# Refining a minibinder against carbon monoxide dehydrogenase

The target, a Chloroflexota carbon monoxide dehydrogenase sequence (possibly a single domain): MKIANHYTFTAPRERIWPLIYDPAALAGLIPGCEKLEQVSPDEYRGQIQLRLPAVVGTYQTYVKLVEREEPSYCLFEGEVSGGPGSVKGTASFRLEALGEGETLMNYEGQGIISGPLGQLNSRFIEGIANTLIKQGLARLNQQAQK

The starting 69-residue binder: GDDDEDEVLEEIFEEAVEFVDELFDEIDRRRDDGNDSGGFLITIFIIIQLSLLYVLELLERRDDDDDDQ

A model of the two together, with the target as the first chain:
Amino acid sequence: MKIANHYTFTAPRERIWPLIYDPAALAGLIPGCEKLEQVSPDEYRGQIQLRLPAVVGTYQTYVKLVEREEPSYCLFEGEVSGGPGSVKGTASFRLEALGEGETLMNYEGQGIISGPLGQLNSRFIEGIANTLIKQGLARLNQQAQK
Amino acid sequence: GDDDEDEVLEEIFEEAVEFVDELFDEIDRRRDDGNDSGGFLITIFIIIQLSLLYVLELLERRDDDDDDQ
Repeated sequence: MKIANHYTFTAPRERIWPLIYDPAALAGLIPGCEKLEQVSPDEYRGQIQLRLPAVVGTYQTYVKLVEREEPSYCLFEGEVSGGPGSVKGTASFRLEALGEGETLMNYEGQGIISGPLGQLNSRFIEGIANTLIKQGLARLNQQAQK
Repeated sequence: GDDDEDEVLEEIFEEAVEFVDELFDEIDRRRDDGNDSGGFLITIFIIIQLSLLYVLELLERRDDDDDDQ
């Protein structure tokens, strides 16, 4: 699976960059995360317990900020596993100030979804991933308006 | 027919969107306690991975017909 797209924030880059990564707040933001252990600088491992109508379960999560070039670029690596499968991959985000208080983010991601089905249809999964990341980035944009 | 497959995939797509909305709503509830606003992008990354795993589970239920029993 590979995705690449862009999103325009209605906030200056200096407002967006601090919202990308804050290790002190990370565990408190992840729903259902009871324990998040730092295994190295910028590298975390934890357990997520979900009790939502669609999903009840325990998931192992791993995340690492592999590369950062403040205030313009970051690269995350991560994995979530639980139930019969796992998702792992990387995502990069590049920020460009457009002037007039706007910021363009170009993002690229790739990942592997492993389970009893083996390989999933890439176009369907890529469509979902693109929609969901834009949904999350819209929430980030709202946060940046404060 | 063909429309049945498209309808099932659309339902899965909508369930994934709804799943992500519920996770973000939970984040909003936790932040009302005056917690930090940092870590949003990395949290989004984790939430997307959870959502894709949820999609895998939904697809497995559809493909796990008991035709062979």

The site was largely hydrophobic, with strands on one side and helices on the other. The binder's second helix lay between them, while its first ran past target Phe124, Pro31 and Arg139. All structures and binding outcomes here were computed, not measured. Substitutions always refer to the binder.

## 1. Ser37Lys, Ile42Phe and Leu56Glu

With these substitutions, predicted affinity fell. Lys37, like the loop serine, only grazed the target. Phe42 kept isoleucine's partners and added target Tyr44 and Leu65. Glu56 hydrogen-bonded to the backbone of target Leu117 but lost Leu120. A charge in that greasy patch may have been costly, though it was not tested alone.

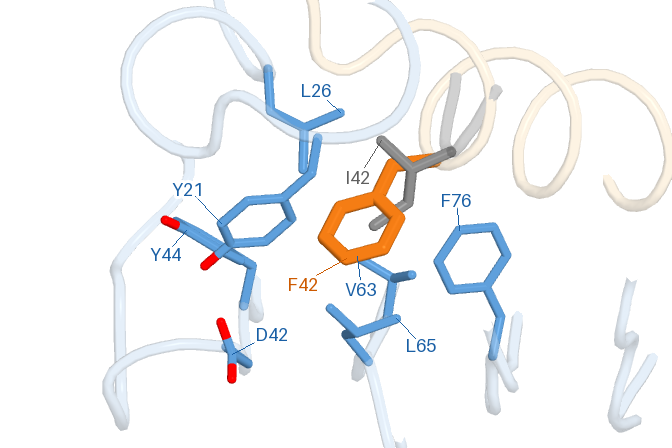
Ile42Phe near target Tyr21, Tyr44, Leu65 and Phe76, with the old side chain gray, the new one orange and target residues blue. These views use one predicted model apiece and draw its polar contacts as dashes; the text counts only contacts that most of the models share.

## 2. Leu9Tyr and Leu53Val

This mutant showed enhanced predicted binding and became the best design so far. In the first helix, Tyr9 kept leucine's contact with target Phe124, now ring against ring. In the second, the shorter Val53 retained target Tyr59, Val80, Ser86 and Val87 while releasing Ser81 and Gly85. Either change could have been responsible.

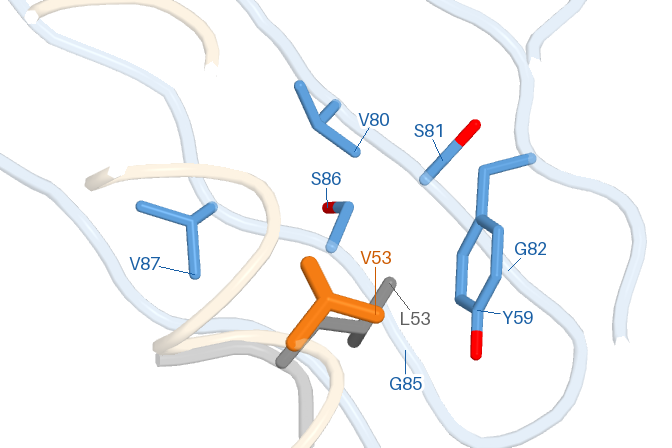
Leu53Val beside target Tyr59, Val80, Ser86 and Val87.

## 3. Val20Leu, Phe45Leu and Glu60Lys

Following these substitutions, the modelled complex was far less stable, and the binder could not be placed reliably. Val20 had touched target Leu132 and Gln135, Phe45 had covered the strands around target Phe76 and Ala91, and Glu60 had been peripheral. Losing the broad ring was a plausible but unproven cause.

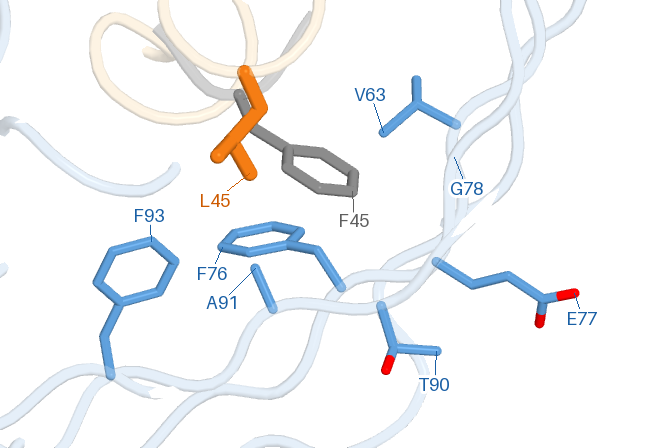
Phe45Leu with target Val63, Phe76, Gly78 and Ala91.

## 4. Thr43Ala and Leu50Ile

Predicted affinity was neither gained nor lost with this pair, which was not kept. Position 43 only brushed target Leu26 and Ile30 in either form. Binder Ile50 held target Ile48, Tyr59 and Val80 but lost target Leu50, suggesting some tolerance for a different hydrophobic shape.

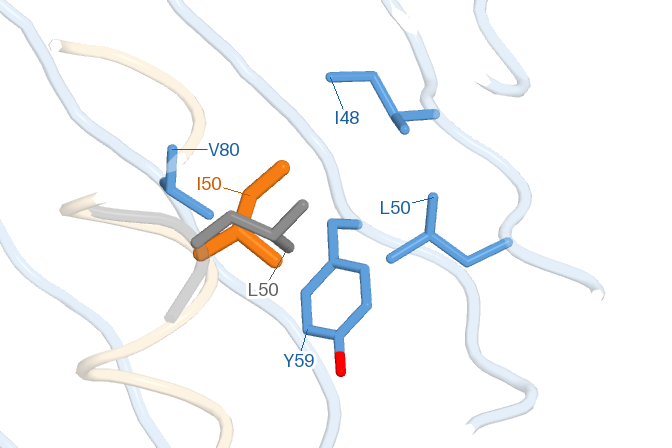
Leu50Ile among target Ile48, Leu50, Tyr59 and Val80.

## 5. Arg30Phe and Ser51Phe

Predicted binding was sharply diminished in this mutant, and no trustworthy arrangement emerged. Arg30 had skimmed the target from Gly28 to Gly32, and Ser51 had just reached target Leu132. A rigid ring may not have fitted at one or both positions.

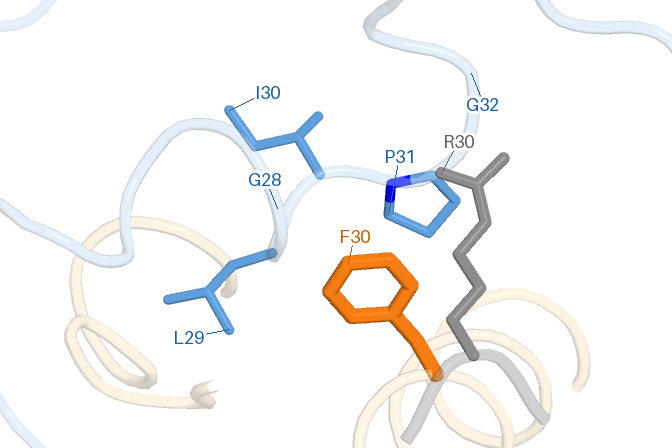
Arg30Phe alongside target Gly28 through Gly32.

## 6. Phe19Tyr and Leu41Val

After these changes, the complex was predicted to be less stable. Tyr19 kept phenylalanine's partners, target Leu50 and Leu52. Val41 still met target Ile20 and Phe93 but lost Phe76, Met105, Leu140 and a backbone hydrogen bond to Leu19. Valine probably underfilled this pocket, although the hydroxyl on Tyr19 could also have mattered.

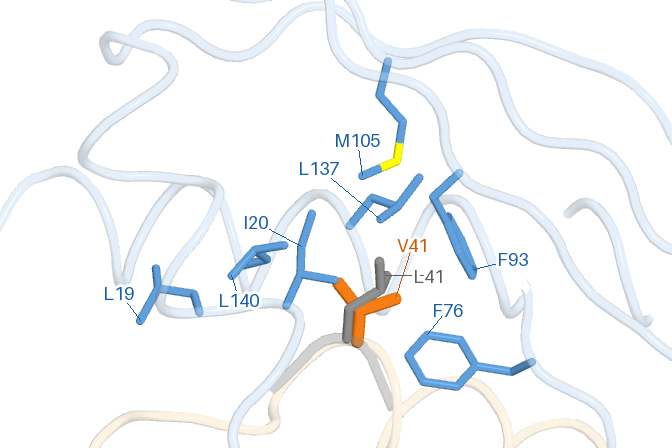
Leu41Val amid target Ile20, Phe76, Phe93, Met105 and Leu140.

## 7. Ile27Val

This substitution left predicted affinity about the same and was set aside. Valine reached target Leu29 and Pro31 just as isoleucine had, so the extra carbon seemed dispensable.

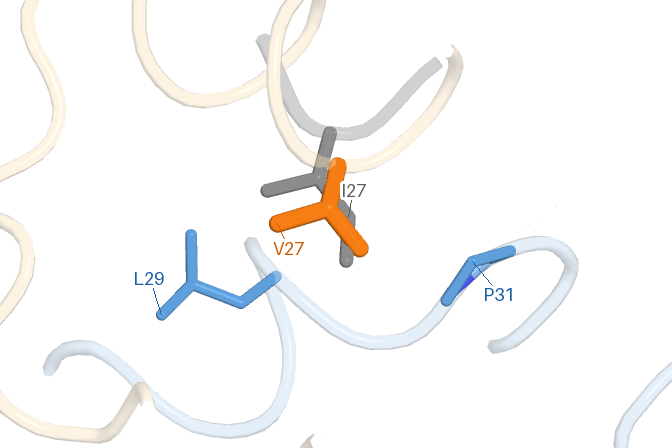
Ile27Val next to target Leu29 and Pro31.

## 8. Ile42Leu

The Ile42Leu mutant had diminished predicted binding. Leucine kept target Tyr21, Val63 and Phe76 and added Leu26, but the backbone hydrogen bond to target Ile20 disappeared. The residues are isomers, so isoleucine's branching may have seated the start of the second helix better.

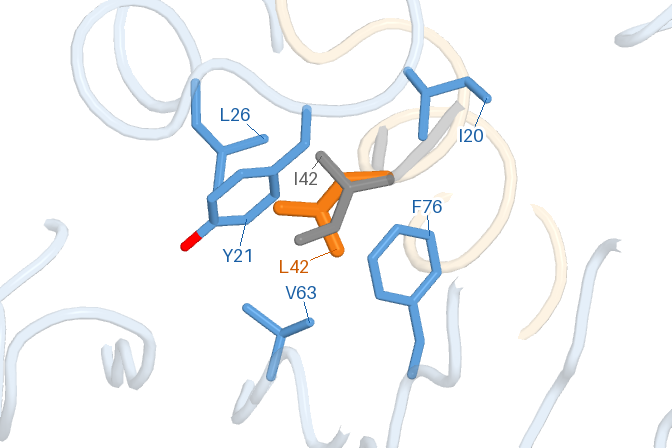
Ile42Leu near target Ile20, Tyr21, Leu26, Val63 and Phe76.

## 9. Tyr9Met, Arg30Asp and Leu41Phe

Following these substitutions, the modelled complex was much less stable. Met9 still touched target Phe124, while Asp30 lost arginine's light contacts. Phe41 stayed in its pocket, exchanging target Leu140 for Leu137 and shifting its backbone hydrogen bond from Leu19 to Ile20. Crowding there was possible, but the contacts did not explain so large a drop.

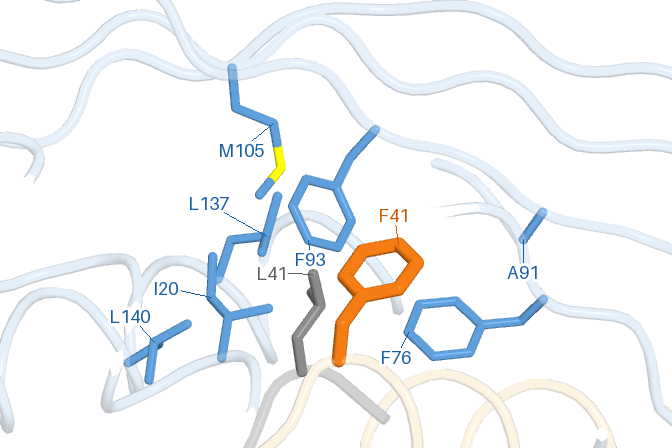
Leu41Phe among target Ile20, Phe76, Phe93, Met105 and Leu137.

## 10. Glu22Met, Ile42Ser and Leu52Trp

As a result of these changes, much predicted affinity was lost. Met22 leaned more firmly on target Leu52 than glutamate had. Trp52 kept target Val87, Ile125 and Ile128 but lost Met1. Ser42 gave up target Tyr21, Val63 and the backbone bond to Ile20. A small polar residue likely suited that hydrophobic pocket poorly, though tryptophan's bulk may have contributed.

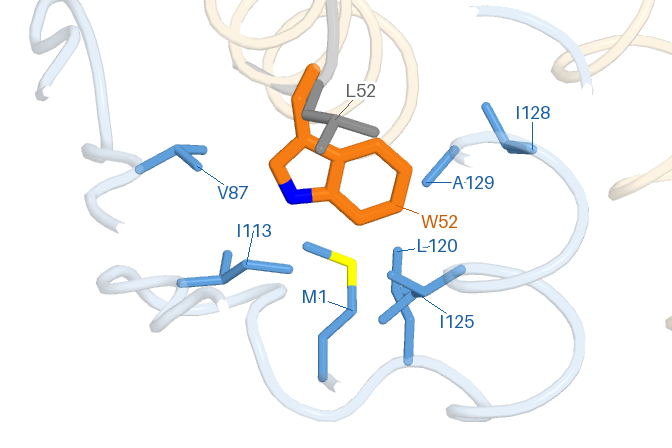
Leu52Trp with target Met1, Val87, Ile125 and Ile128.

## 11. Phe40Tyr

Predicted binding was enhanced in this mutant, which became the best design so far. Phenylalanine had lain along target Leu19 to Asp22 and Leu29. Tyrosine instead faced target Arg139, Leu140 and Gln143, with a backbone hydrogen bond to Leu19. Binder Asp28 and Arg31 also gained hydrogen bonds to target Gln143. Phenylalanine had sat similarly in the starting design, so the advantage may have come from a hydroxyl suiting these partly polar surroundings.

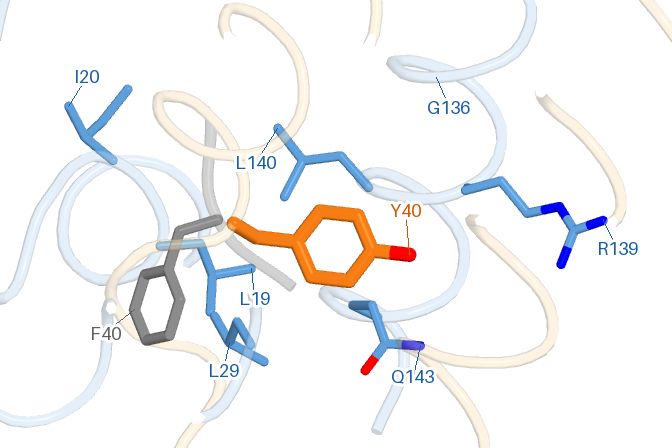
Phe40Tyr near target Leu19, Arg139, Leu140 and Gln143.

## 12. Asp21Asn and Gly39Ser

With this pair, the modelled complex was about equally stable, and neither change was kept. Asn21 lost aspartate's salt bridge to target Arg139 and hydrogen bond to Gln135. In the loop, where glycine had made only glancing contacts, Ser39 bonded to the backbone of target Asp22 and touched Leu26. The effects may have cancelled.

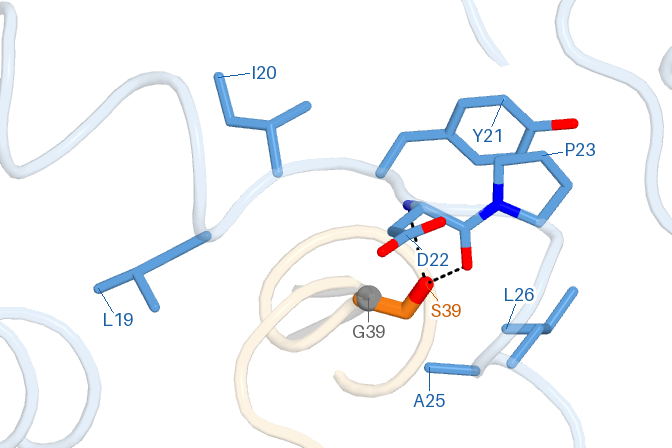
Gly39Ser beside target Tyr21, Asp22 and Leu26.

## 13. Tyr9Met, Tyr40Phe and Phe45His

These substitutions brought a large loss of predicted affinity. Met9 stayed against target Phe124, and Phe40 kept tyrosine's contacts while undoing trial 11. His45 lost target Val63 and only grazed the strands that phenylalanine had covered. Its polar ring probably suited them poorly, but the other changes could have shared the blame.

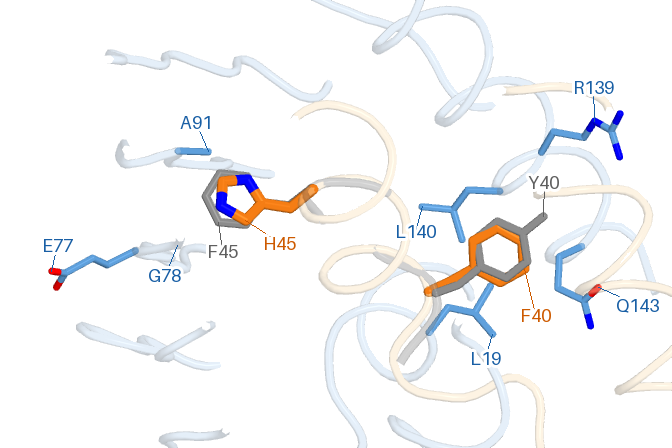
Tyr40Phe and Phe45His with target Leu19, Gly78, Ala91, Arg139 and Gln143.

## 14. Phe13Tyr, Ile27Val and Arg31Val

This mutant showed stronger predicted binding, and all three first-helix changes were carried forward. Tyr13 kept target Ile128 and Thr131, released Gly127 and added a hydrogen bond to Thr131. Val27 held target Pro31 but not Leu29, and Val31 gave up arginine's hydrogen bond to target Gln143. Ile27Val had been neutral earlier, pointing toward Tyr13 or Val31 without separating them.

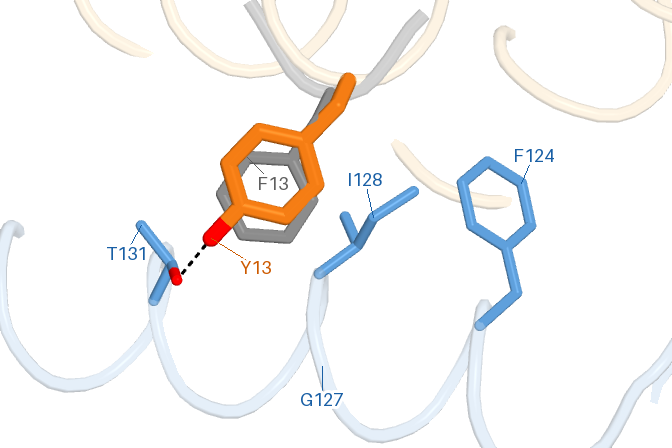
Phe13Tyr alongside target Gly127, Ile128 and Thr131.

## 15. Ile46Val and Gln49Leu

Following these substitutions, predicted stability was essentially unchanged, so they were dropped. Val46 kept isoleucine's partners, target Ile30 and Val63. Leu49 retained glutamine's contacts with target Gly78 and Val80, trading Val87 for Glu79. A greasier side chain offered no evident advantage in this pairing.

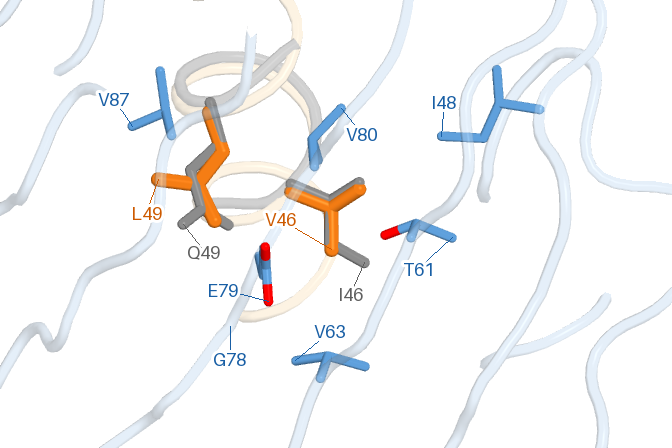
Gln49Leu and Ile46Val near target Val63, Gly78, Glu79 and Val80.

## 16. Ile47Leu

This change neither raised nor lowered predicted affinity appreciably and was not kept. Both isomers rested against target Pro31, a contact apparently indifferent to branching.

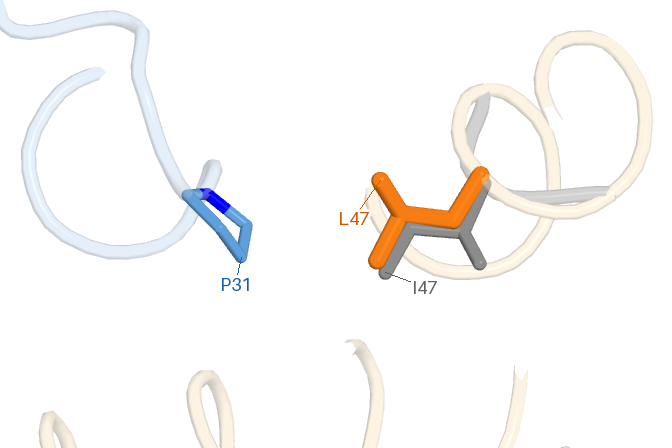
Ile47Leu next to target Pro31.

## 17. Val53Ile

Predicted binding was preserved in this mutant, and valine stayed. Isoleucine kept valine's partners and added target Pro84 and Gly85, while binder Ile42 lost its backbone bond to target Ile20. The extra reach brought no net benefit.

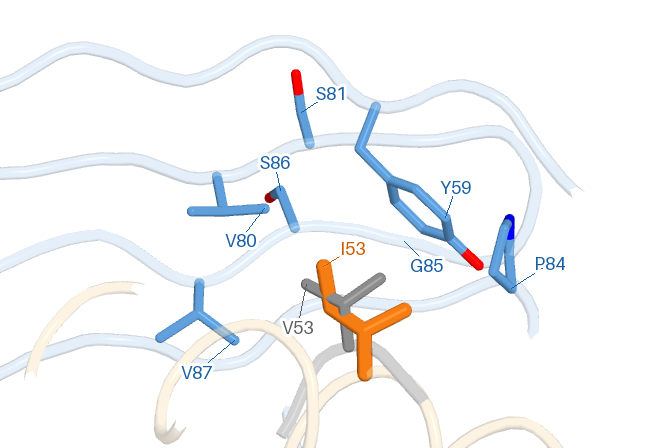
Val53Ile beside target Tyr59, Val80, Pro84, Gly85 and Val87.

## The best design

The best overall came from trial 14: GDDDEDEVYEEIYEEAVEFVDELFDEVDRRVDDGNDSGGYLITIFIIIQLSLVYVLELLERRDDDDDDQ

It carried Leu9Tyr, Phe13Tyr, Ile27Val, Arg31Val, Phe40Tyr and Leu53Val. Its predicted binding was far better than the starting design's, with a confidently modelled interface.

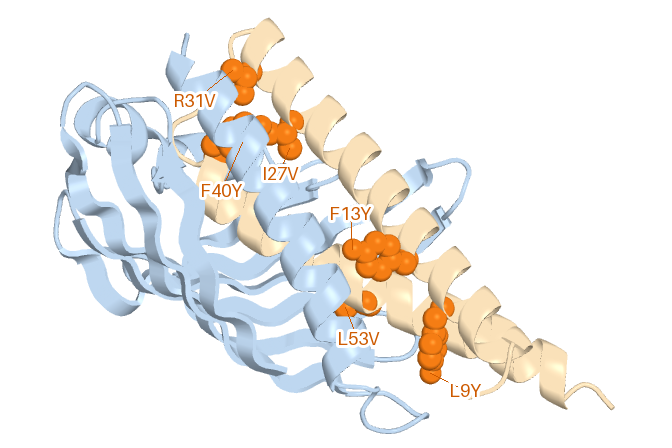
The final complex, with the target pale blue, the binder pale orange and side chains that differ from the start as orange spheres.

## What this target wants from a binder

The predictions favored a hydrophobic second helix, anchored by backbone hydrogen bonds from binder positions 40 to 42 to target Leu19 and Ile20. Single substitutions gave the clearest preferences: tyrosine over phenylalanine at 40, and isoleucine over leucine at 42. Combined changes suggested keeping Leu41 in the pocket by target Phe93 and Phe45 across the strands. Binder positions 27, 46, 47, 50 and 53 tolerated similar aliphatic residues.

On the first helix, the favored design placed Tyr9 against target Phe124, Tyr13 within hydrogen-bonding reach of target Thr131, and aspartates at 21, 25 and 28 around target Arg139.

The predictions argued against resizing binder residue 41 or 42, replacing Phe45 or Arg30, adding bulk at 51 or 52, and putting a charge at 56. Those warnings came from combined substitutions, so each remains tentative. Extra contacts alone did not reliably improve predicted binding.